# Mutating a helical minibinder against FliT

The target is the flagellar protein FliT from *Cohnella candidum*, and the binder is a 63-residue helical miniprotein. All structures and outcomes here are computed, and none has been tested by experiment.

Target sequence: MIRSDVSVHDAFRRMIETSEAILELDLEEEEDAERLGALQARQVALRVHIERAWSSAYRNDPEIHALTEKAYESERQVNDRLKAARQMFSNHLSKIQVGSRMKNAYHHEYSQAEGYFFDRKK

Starting design: MSLFEEMIELAEEKAELYEATGDPNVLASLDFVDLLAPALMDPEQLEAYEAIRAGRDPRFRRR

Backbone model:
Amino acid sequence: MIRSDVSVHDAFRRMIETSEAILELDLEEEEDAERLGALQARQVALRVHIERAWSSAYRNDPEIHALTEKAYESERQVNDRLKAARQMFSNHLSKIQVGSRMKNAYHHEYSQAEGYFFDRKK
Amino acid sequence: MSLFEEMIELAEEKAELYEATGDPNVLASLDFVDLLAPALMDPEQLEAYEAIRAGRDPRFRRR
Repeated sequence: MIRSDVSVHDAFRRMIETSEAILELDLEEEEDAERLGALQARQVALRVHIERAWSSAYRNDPEIHALTEKAYESERQVNDRLKAARQMFSNHLSKIQVGSRMKNAYHHEYSQAEGYFFDRKK
Repeated sequence: MSLFEEMIELAEEKAELYEATGDPNVLASLDFVDLLAPALMDPEQLEAYEAIRAGRDPRFRRR
């Protein structure tokens, strides 16, 4: 839950910090795969807060512009990391039966097992 | 590749992944990219972005 007195600026900073925490995870570890879910839930809450507090005046705020640039860069980095993790688990399953912990962590948020949530990567 | 083109590609990738997986975190991430667009695009780019996104929104995909 994000307190109503958190500024939009601070919410963006927390988005960026949360993305940095995701990038530090070892997604093969079950505890870190569970932590990914918690960090993603925090980002959902932060986005909702930003949407609620947003106004057109922020479009002309240079600090907000800089924060949105950093937030976008962080979002792209997280996307690339998660894409790589999905590909790695697809490769492991195609070669040998491997740790279902990471697959299960993704399946809490995906409806498909092995190969099925990676079948659209191309 | 321009930032506008990069954001379109990222949004398309997330929309396709959401269609394939149903993962609410992928949809939330896509919604965040849409939230950032007004701050990162000029008005002409934003109009084009929003038009593309409305036609490709996975919640309202045409058949």

The binder sits on FliT mainly through its first two helices. Helix 1 runs past the target's Tyr72, Asn79 and Arg86, while helix 2 stretches from the target's Gln40 past Arg47 to Trp54 and Thr68. Each mutant is compared with the parent, the best design so far. Mutated residues always belong to the binder, and the residues they contact belong to FliT.

## Ala21, Lys25 and Leu28

The first mutant has alanine in place of Thr21, lysine in place of Asn25 and leucine in place of Ala28. Thr21 grazes Tyr110 and Ser111, Asn25 hydrogen-bonds to Gln40, and Ala28 brushes Val44 and Arg47. When these are modeled together, the complex is greatly destabilized.

Lys25 and Leu28 both pack against Gln40, but the binder moves, losing the hydrogen bonds from its Lys14 to Asn79 and its Ser29 to Glu75. These losses may outweigh the local gains.

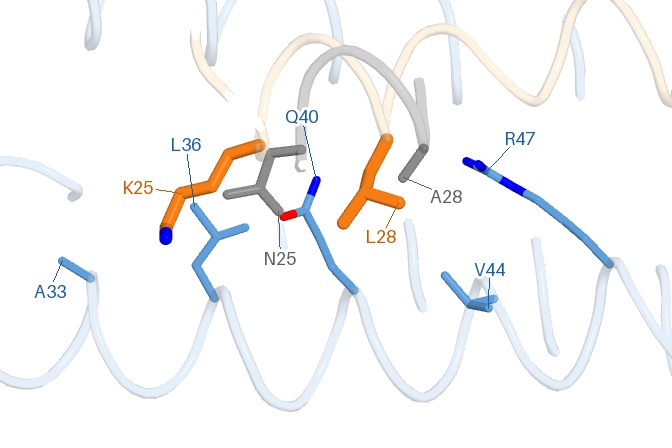
Lysine in place of Asn25 and leucine in place of Ala28 near FliT's Gln40, Val44 and Arg47, with the old binder overlaid on the new pose (old side chains gray, new orange, target blue). These views use one predicted model apiece and draw its polar contacts as dashes; the description keeps to bonds found in a majority of the models.

## Arg23

Arginine goes in place of Asp23, a loop residue resting on Tyr110. The variant is predicted to bind about as strongly as the parent, which is retained.

Arg23 only skims Glu114 and Gly115. Tolerance of a charge reversal suggests that this loop contact contributes little.

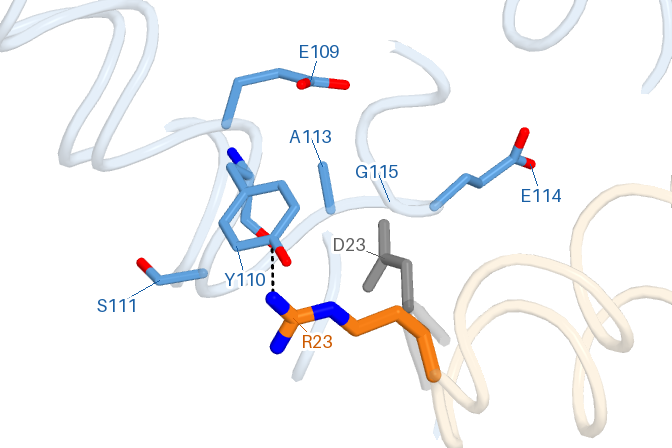
Arginine in place of Asp23, with FliT's Tyr110, Glu114 and Gly115.

## Glu36

Leu36, in helix 2, nestles among Phe12, Thr68, Ala71 and Tyr72. With glutamate in place of Leu36, FliT is expected to find the binder a far looser partner.

No reliable pose emerges. Burying a carboxylate in this largely nonpolar site probably costs hydration that nothing repays.

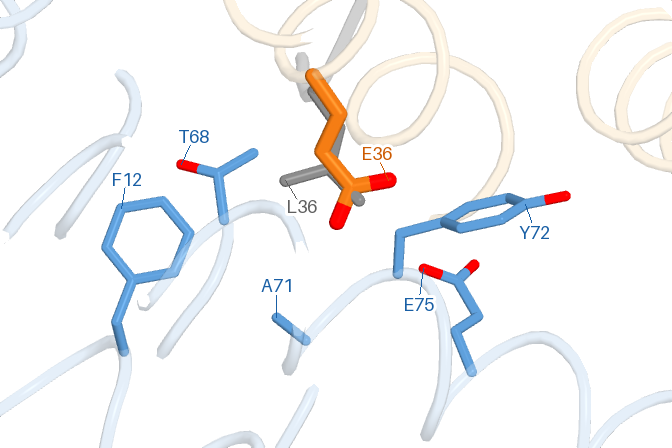
Glutamate in place of Leu36, with FliT's Phe12, Thr68, Ala71 and Tyr72.

## Trp7, Asp17 and Ile32

This mutant has tryptophan in place of Met7, aspartate in place of Leu17 and isoleucine in place of Phe32. Met7 touches Tyr72, Leu17 touches Arg86, and Phe32 fills a pocket of Phe12, Met15, Arg47 and Ala71. The modeled complex is greatly destabilized.

In a shifted pose, Trp7 adds contact with Ala71 and Asp17 forms a salt bridge with Arg86. Ile32, however, no longer reaches Phe12, Met15 or Ala71. The underfilled pocket is a plausible cause, though not an isolated one.

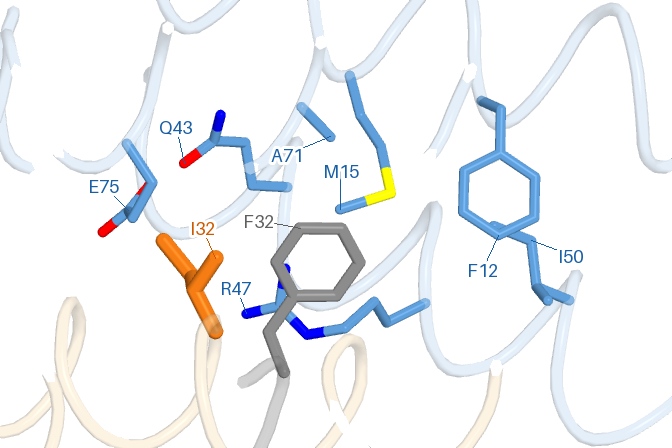
Isoleucine in place of Phe32, with FliT's Phe12, Met15, Gln43 and Arg47.

## Ile29, Ile32 and Ile36

Isoleucine goes in place of Ser29, which hydrogen-bonds to Glu75, and in place of the pocket-filling Phe32 and Leu36. Predicted binding is much weaker than the parent's.

The binder's placement becomes uncertain. Losing a hydroxyl and an aromatic ring together may leave helix 2 poorly anchored.

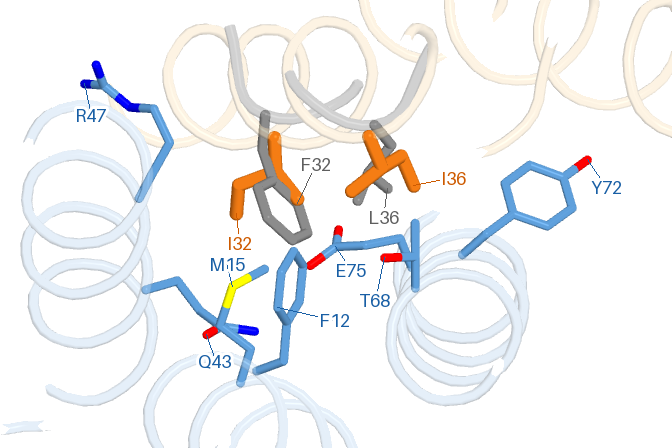
Isoleucine in place of Phe32 and Leu36, with FliT's Phe12, Met15 and Tyr72.

## Gly29, His32 and Lys46

Here glycine stands in place of Ser29, the partner of Glu75, histidine in place of the buried Phe32, and lysine in place of Leu46, which grazes Arg59 from helix 3. FliT is expected to find this a much looser partner.

There is no dependable pose to inspect. Glycine tends to weaken helices, histidine is more polar than phenylalanine, and lysine could repel Arg59, so any might contribute.

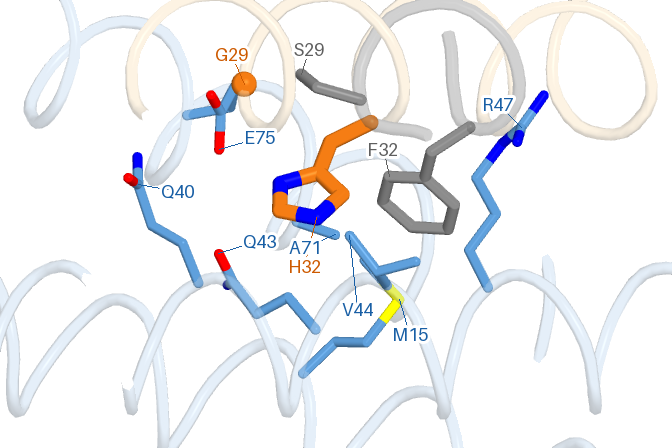
Glycine in place of Ser29 and histidine in place of Phe32, with FliT's Met15, Arg47 and Glu75.

## Ile36

Isoleucine in place of Leu36 is now tested alone, in the site beside Ala71 and Tyr72. The modeled complex is essentially unaffected, and the parent stays.

Despite a shift, Ile36 keeps Phe12, Thr68 and Tyr72, losing Ala71. A hydrophobic side chain of leucine's size apparently suffices, so this mutation alone cannot explain the triple-isoleucine result.

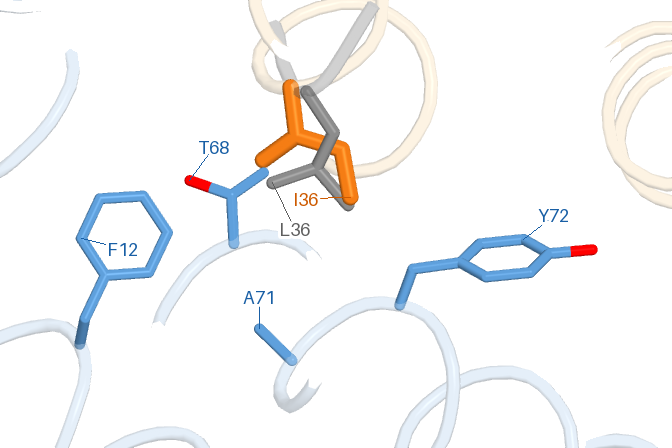
Isoleucine in place of Leu36, with FliT's Phe12, Thr68, Ala71 and Tyr72.

## Ala32, Asp38 and Asp46

Alanine goes in place of Phe32 in the pocket, and aspartate in place of both Pro38 and Leu46. Pro38 hydrogen-bonds to Arg59 through the backbone, and Leu46 brushes the same arginine. The variant is predicted to bind far less strongly.

The pose changes and both aspartates form salt bridges with Arg59, while Ala32 leaves the pocket nearly empty. Surface ion pairs seem a poor exchange for a buried ring.

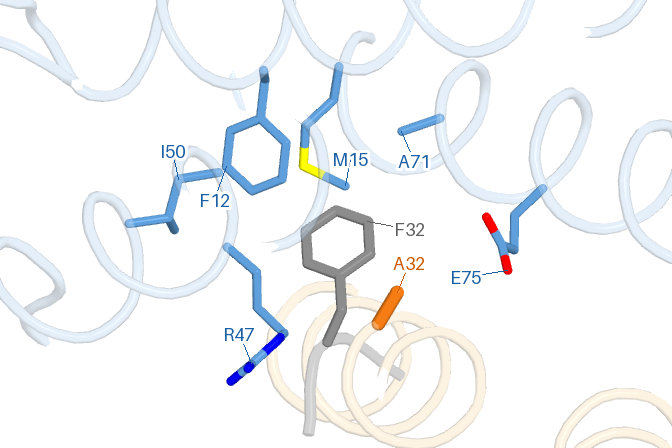
Alanine in place of Phe32, with FliT's Phe12, Met15, Arg47 and Ala71.

## Arg14

Lys14, in helix 1, packs against Asn79 and hydrogen-bonds to it. With arginine in place of Lys14, FliT is expected to find a far looser partner.

The binder shifts, yet Arg14 keeps both interactions. The contacts do not explain so large a penalty.

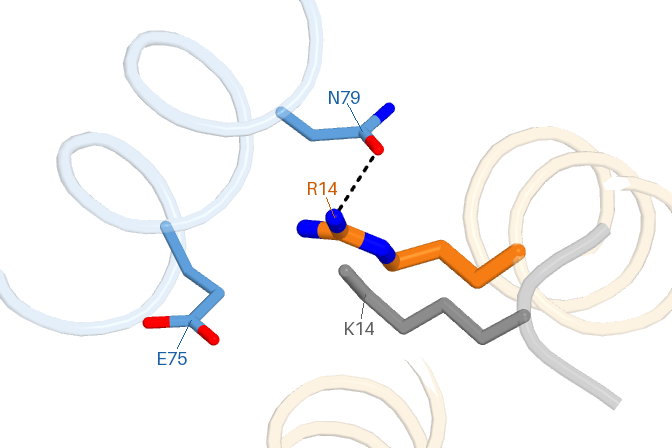
Arginine in place of Lys14, with FliT's Glu75 and Asn79.

## Trp17

Tryptophan goes in place of Leu17, which lies against Arg86. The modeled complex is about as stable as before, so the parent is kept.

Trp17 spreads over Leu82, Lys83 and Arg86, but the pose shifts and the binder's Glu13 approaches the target's Asp80. Repulsion between these acids may cancel the extra packing.

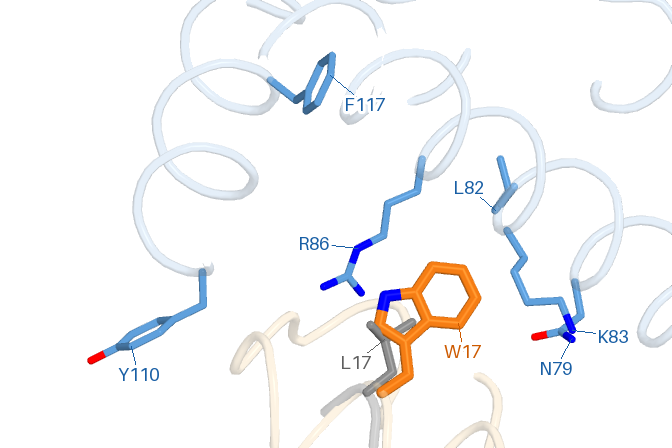
Tryptophan in place of Leu17, with FliT's Leu82, Lys83 and Arg86.

## Asn28

Asparagine goes in place of Ala28, whose methyl group only brushes Val44 and Arg47. The variant is predicted to bind more strongly and becomes the parent.

In an adjusted pose, Asn28 packs against both residues and hydrogen-bonds to Arg47. A compact amide probably suits a gap with one nonpolar and one charged wall.

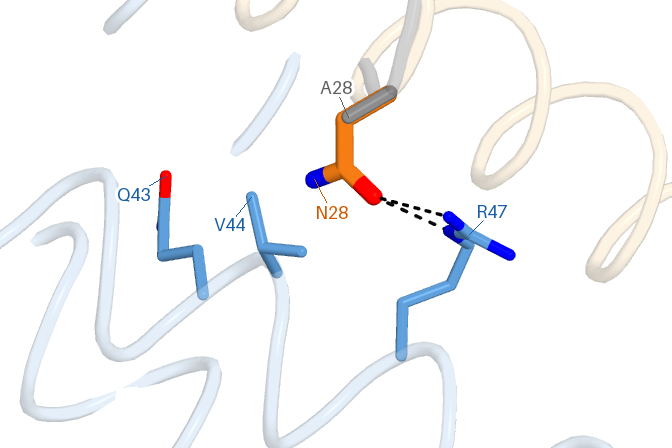
Asparagine in place of Ala28, with FliT's Val44 and Arg47.

## Arg20, Glu28 and Asp35

This mutant has arginine in place of Ala20, glutamate in place of Asn28 and aspartate in place of Leu35. Ala20 makes no lasting contact, Asn28 engages Val44 and Arg47, and Leu35 rests on Ile50 and Glu51. FliT is expected to find it a much looser partner.

The binder shifts and Arg20 finds no partner. Glu28 pairs with Arg47, but both new acids lie near Glu51, and the packing on Ile50 disappears. Repulsion and lost hydrophobic contact probably combine.

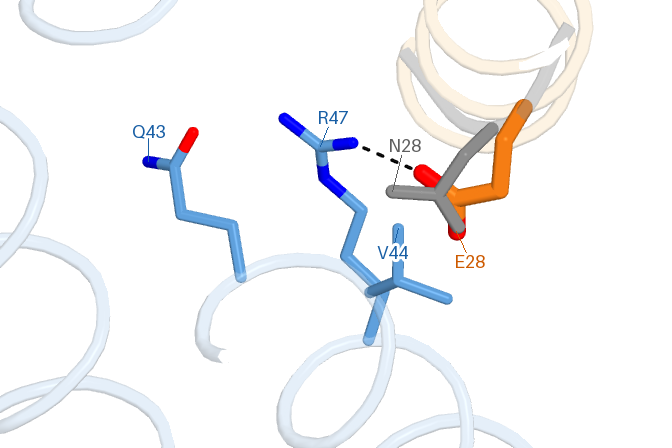
Glutamate in place of Asn28, with FliT's Val44 and Arg47.

## Phe10, Lys21 and Ile35

Phenylalanine goes in place of Leu10, lysine in place of Thr21 and isoleucine in place of Leu35. Leu10 touches Tyr72 and Asn79, Thr21 now lacks a steady contact, and Leu35 covers Ile50. The modeled complex is greatly destabilized.

No trustworthy pose results, so the cause is unclear, although both leucine sites may be sensitive to shape.

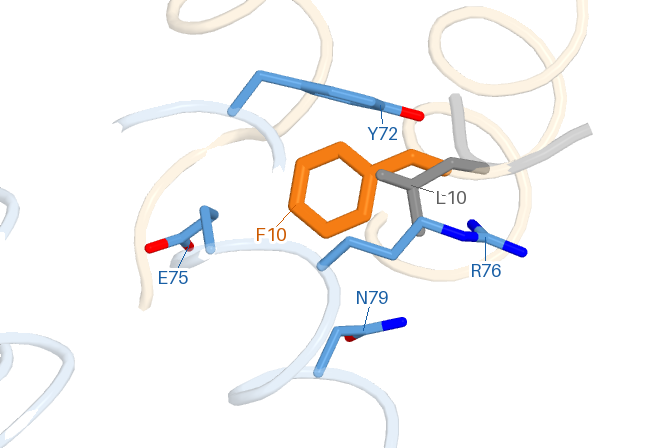
Phenylalanine in place of Leu10, with FliT's Tyr72 and Asn79.

## Glu17, Phe25 and Glu38

Glutamate goes in place of Leu17, phenylalanine in place of Asn25 and glutamate in place of Pro38. Leu17 packs on Arg86, Asn25 hydrogen-bonds to Gln40, and Pro38 has no lasting contact in this parent. Predicted binding is stronger, and all three mutations are carried forward.

Glu17 forms a salt bridge with Arg86, Phe25 lies across Gln40, Ala41 and Val44, and Glu38 skims Trp54 and Arg59. Charge pairing and added nonpolar coverage are both plausible benefits, but their shares cannot be separated.

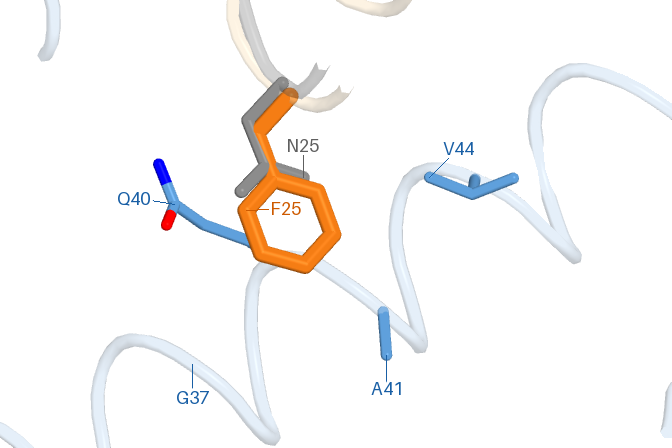
Phenylalanine in place of Asn25, with FliT's Gln40, Ala41 and Val44.

## Gln32

Glutamine goes in place of Phe32, still seated among Phe12, Met15, Arg47 and Ala71. FliT is expected to find this a looser partner.

Gln32 hydrogen-bonds to Arg47 and Glu75 but gives up Phe12 and Ala71. The binder also shifts, pulling its Phe25 off Ala41 and Val44. Polar bonds apparently cannot replace the ring's packing.

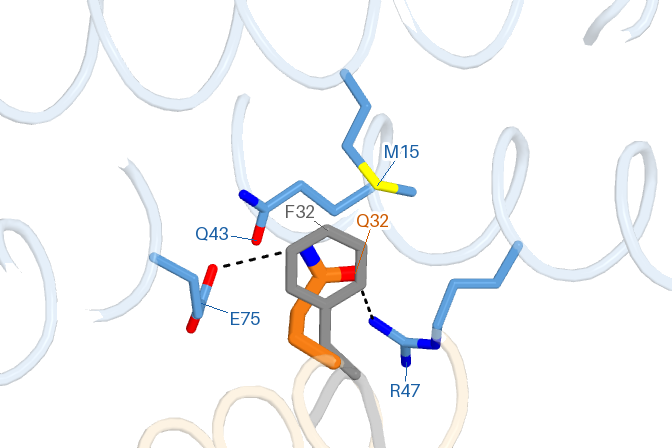
Glutamine in place of Phe32, with FliT's Met15, Arg47 and Glu75 and the old binder overlaid on the new pose.

## Gln7, Tyr36 and Met40

This mutant has glutamine in place of Met7, tyrosine in place of Leu36 and methionine in place of Leu40. Met7 touches Tyr72, Leu36 touches Thr68, Ala71 and Tyr72, and Leu40 touches Thr68 and Glu69. The modeled complex is greatly destabilized.

The pose cannot be assigned with confidence. Tyrosine may be too bulky for a site accepting leucine or isoleucine, though the other mutations could contribute.

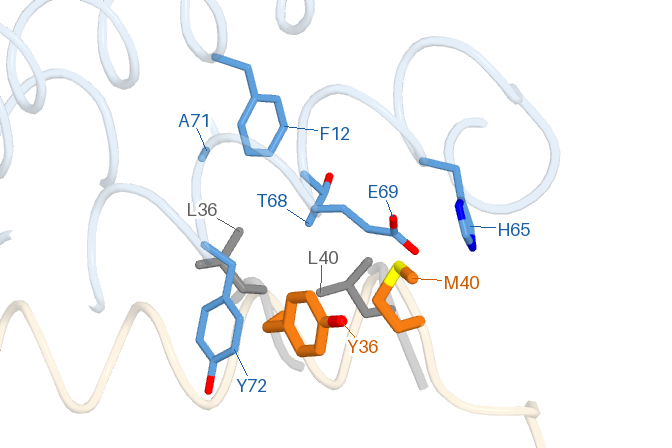
Tyrosine in place of Leu36 and methionine in place of Leu40, with FliT's Thr68, Glu69 and Tyr72.

## Glu28

Glutamate in place of Asn28, the neighbor of Val44 and hydrogen-bond partner of Arg47, is now tested alone. The variant is predicted to bind less strongly than the parent.

Glu28 forms a salt bridge with Arg47, and the binder's Asp23 gains one with Arg86, but the binder's Asp31 loses its own with Arg47. The two acids seem to compete for that arginine.

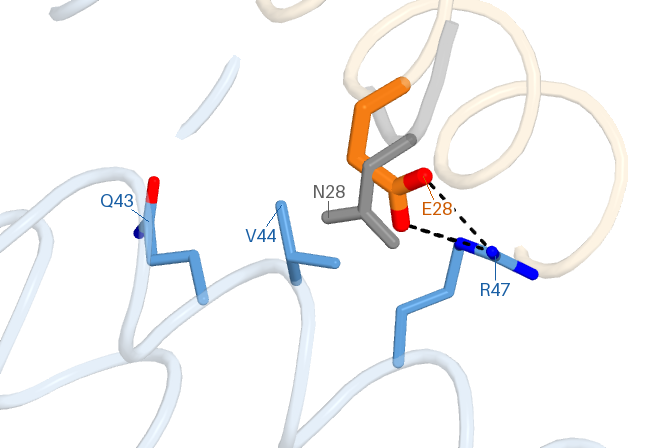
Glutamate in place of Asn28, with FliT's Gln43, Val44 and Arg47.

## The resulting design

The best design carries Glu17, Phe25, Asn28 and Glu38. Its interface is modeled with confidence, and its predicted binding is far stronger than the starting design's.

Final design: MSLFEEMIELAEEKAEEYEATGDPFVLNSLDFVDLLAEALMDPEQLEAYEAIRAGRDPRFRRR

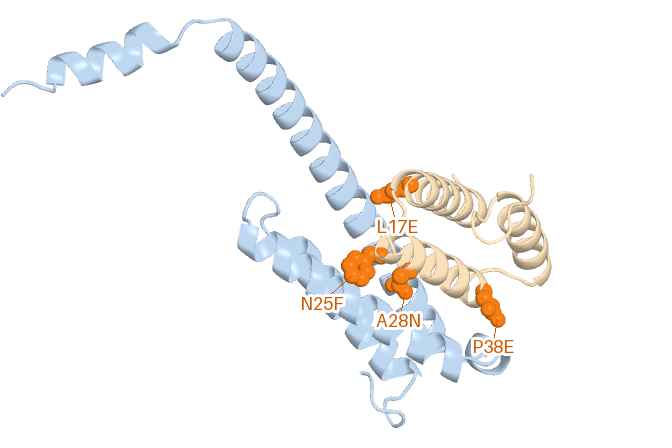
The final complex, with FliT pale blue, the binder pale orange and side chains differing from the start as orange spheres.

## What FliT asks of a binder

The predictions favor a hydrophobic core on helix 2: phenylalanine at binder position 32, against FliT's Phe12 and Met15, and leucine or isoleucine at 36, against Thr68 and Tyr72. The binder's Leu35 and Leu40 flank this core, and its Met7 and Leu10 pack from helix 1, though none of these was varied alone.

Around the core, they favor neutral asparagine at 28, which leaves FliT's Arg47 available to the binder's Asp31, and lysine over arginine at 14, facing Asn79. The best design also keeps Ser29 bonded to FliT's Glu75. An aromatic ring at 25 and an acid at 17 are favored as part of a set with Glu38.

The predictions argue against smaller or polar residues at 32, an acid at 28 or 36, and probably acids near FliT's Glu51. New salt bridges appear to be of little value when they come at the expense of buried packing or an existing ion pair.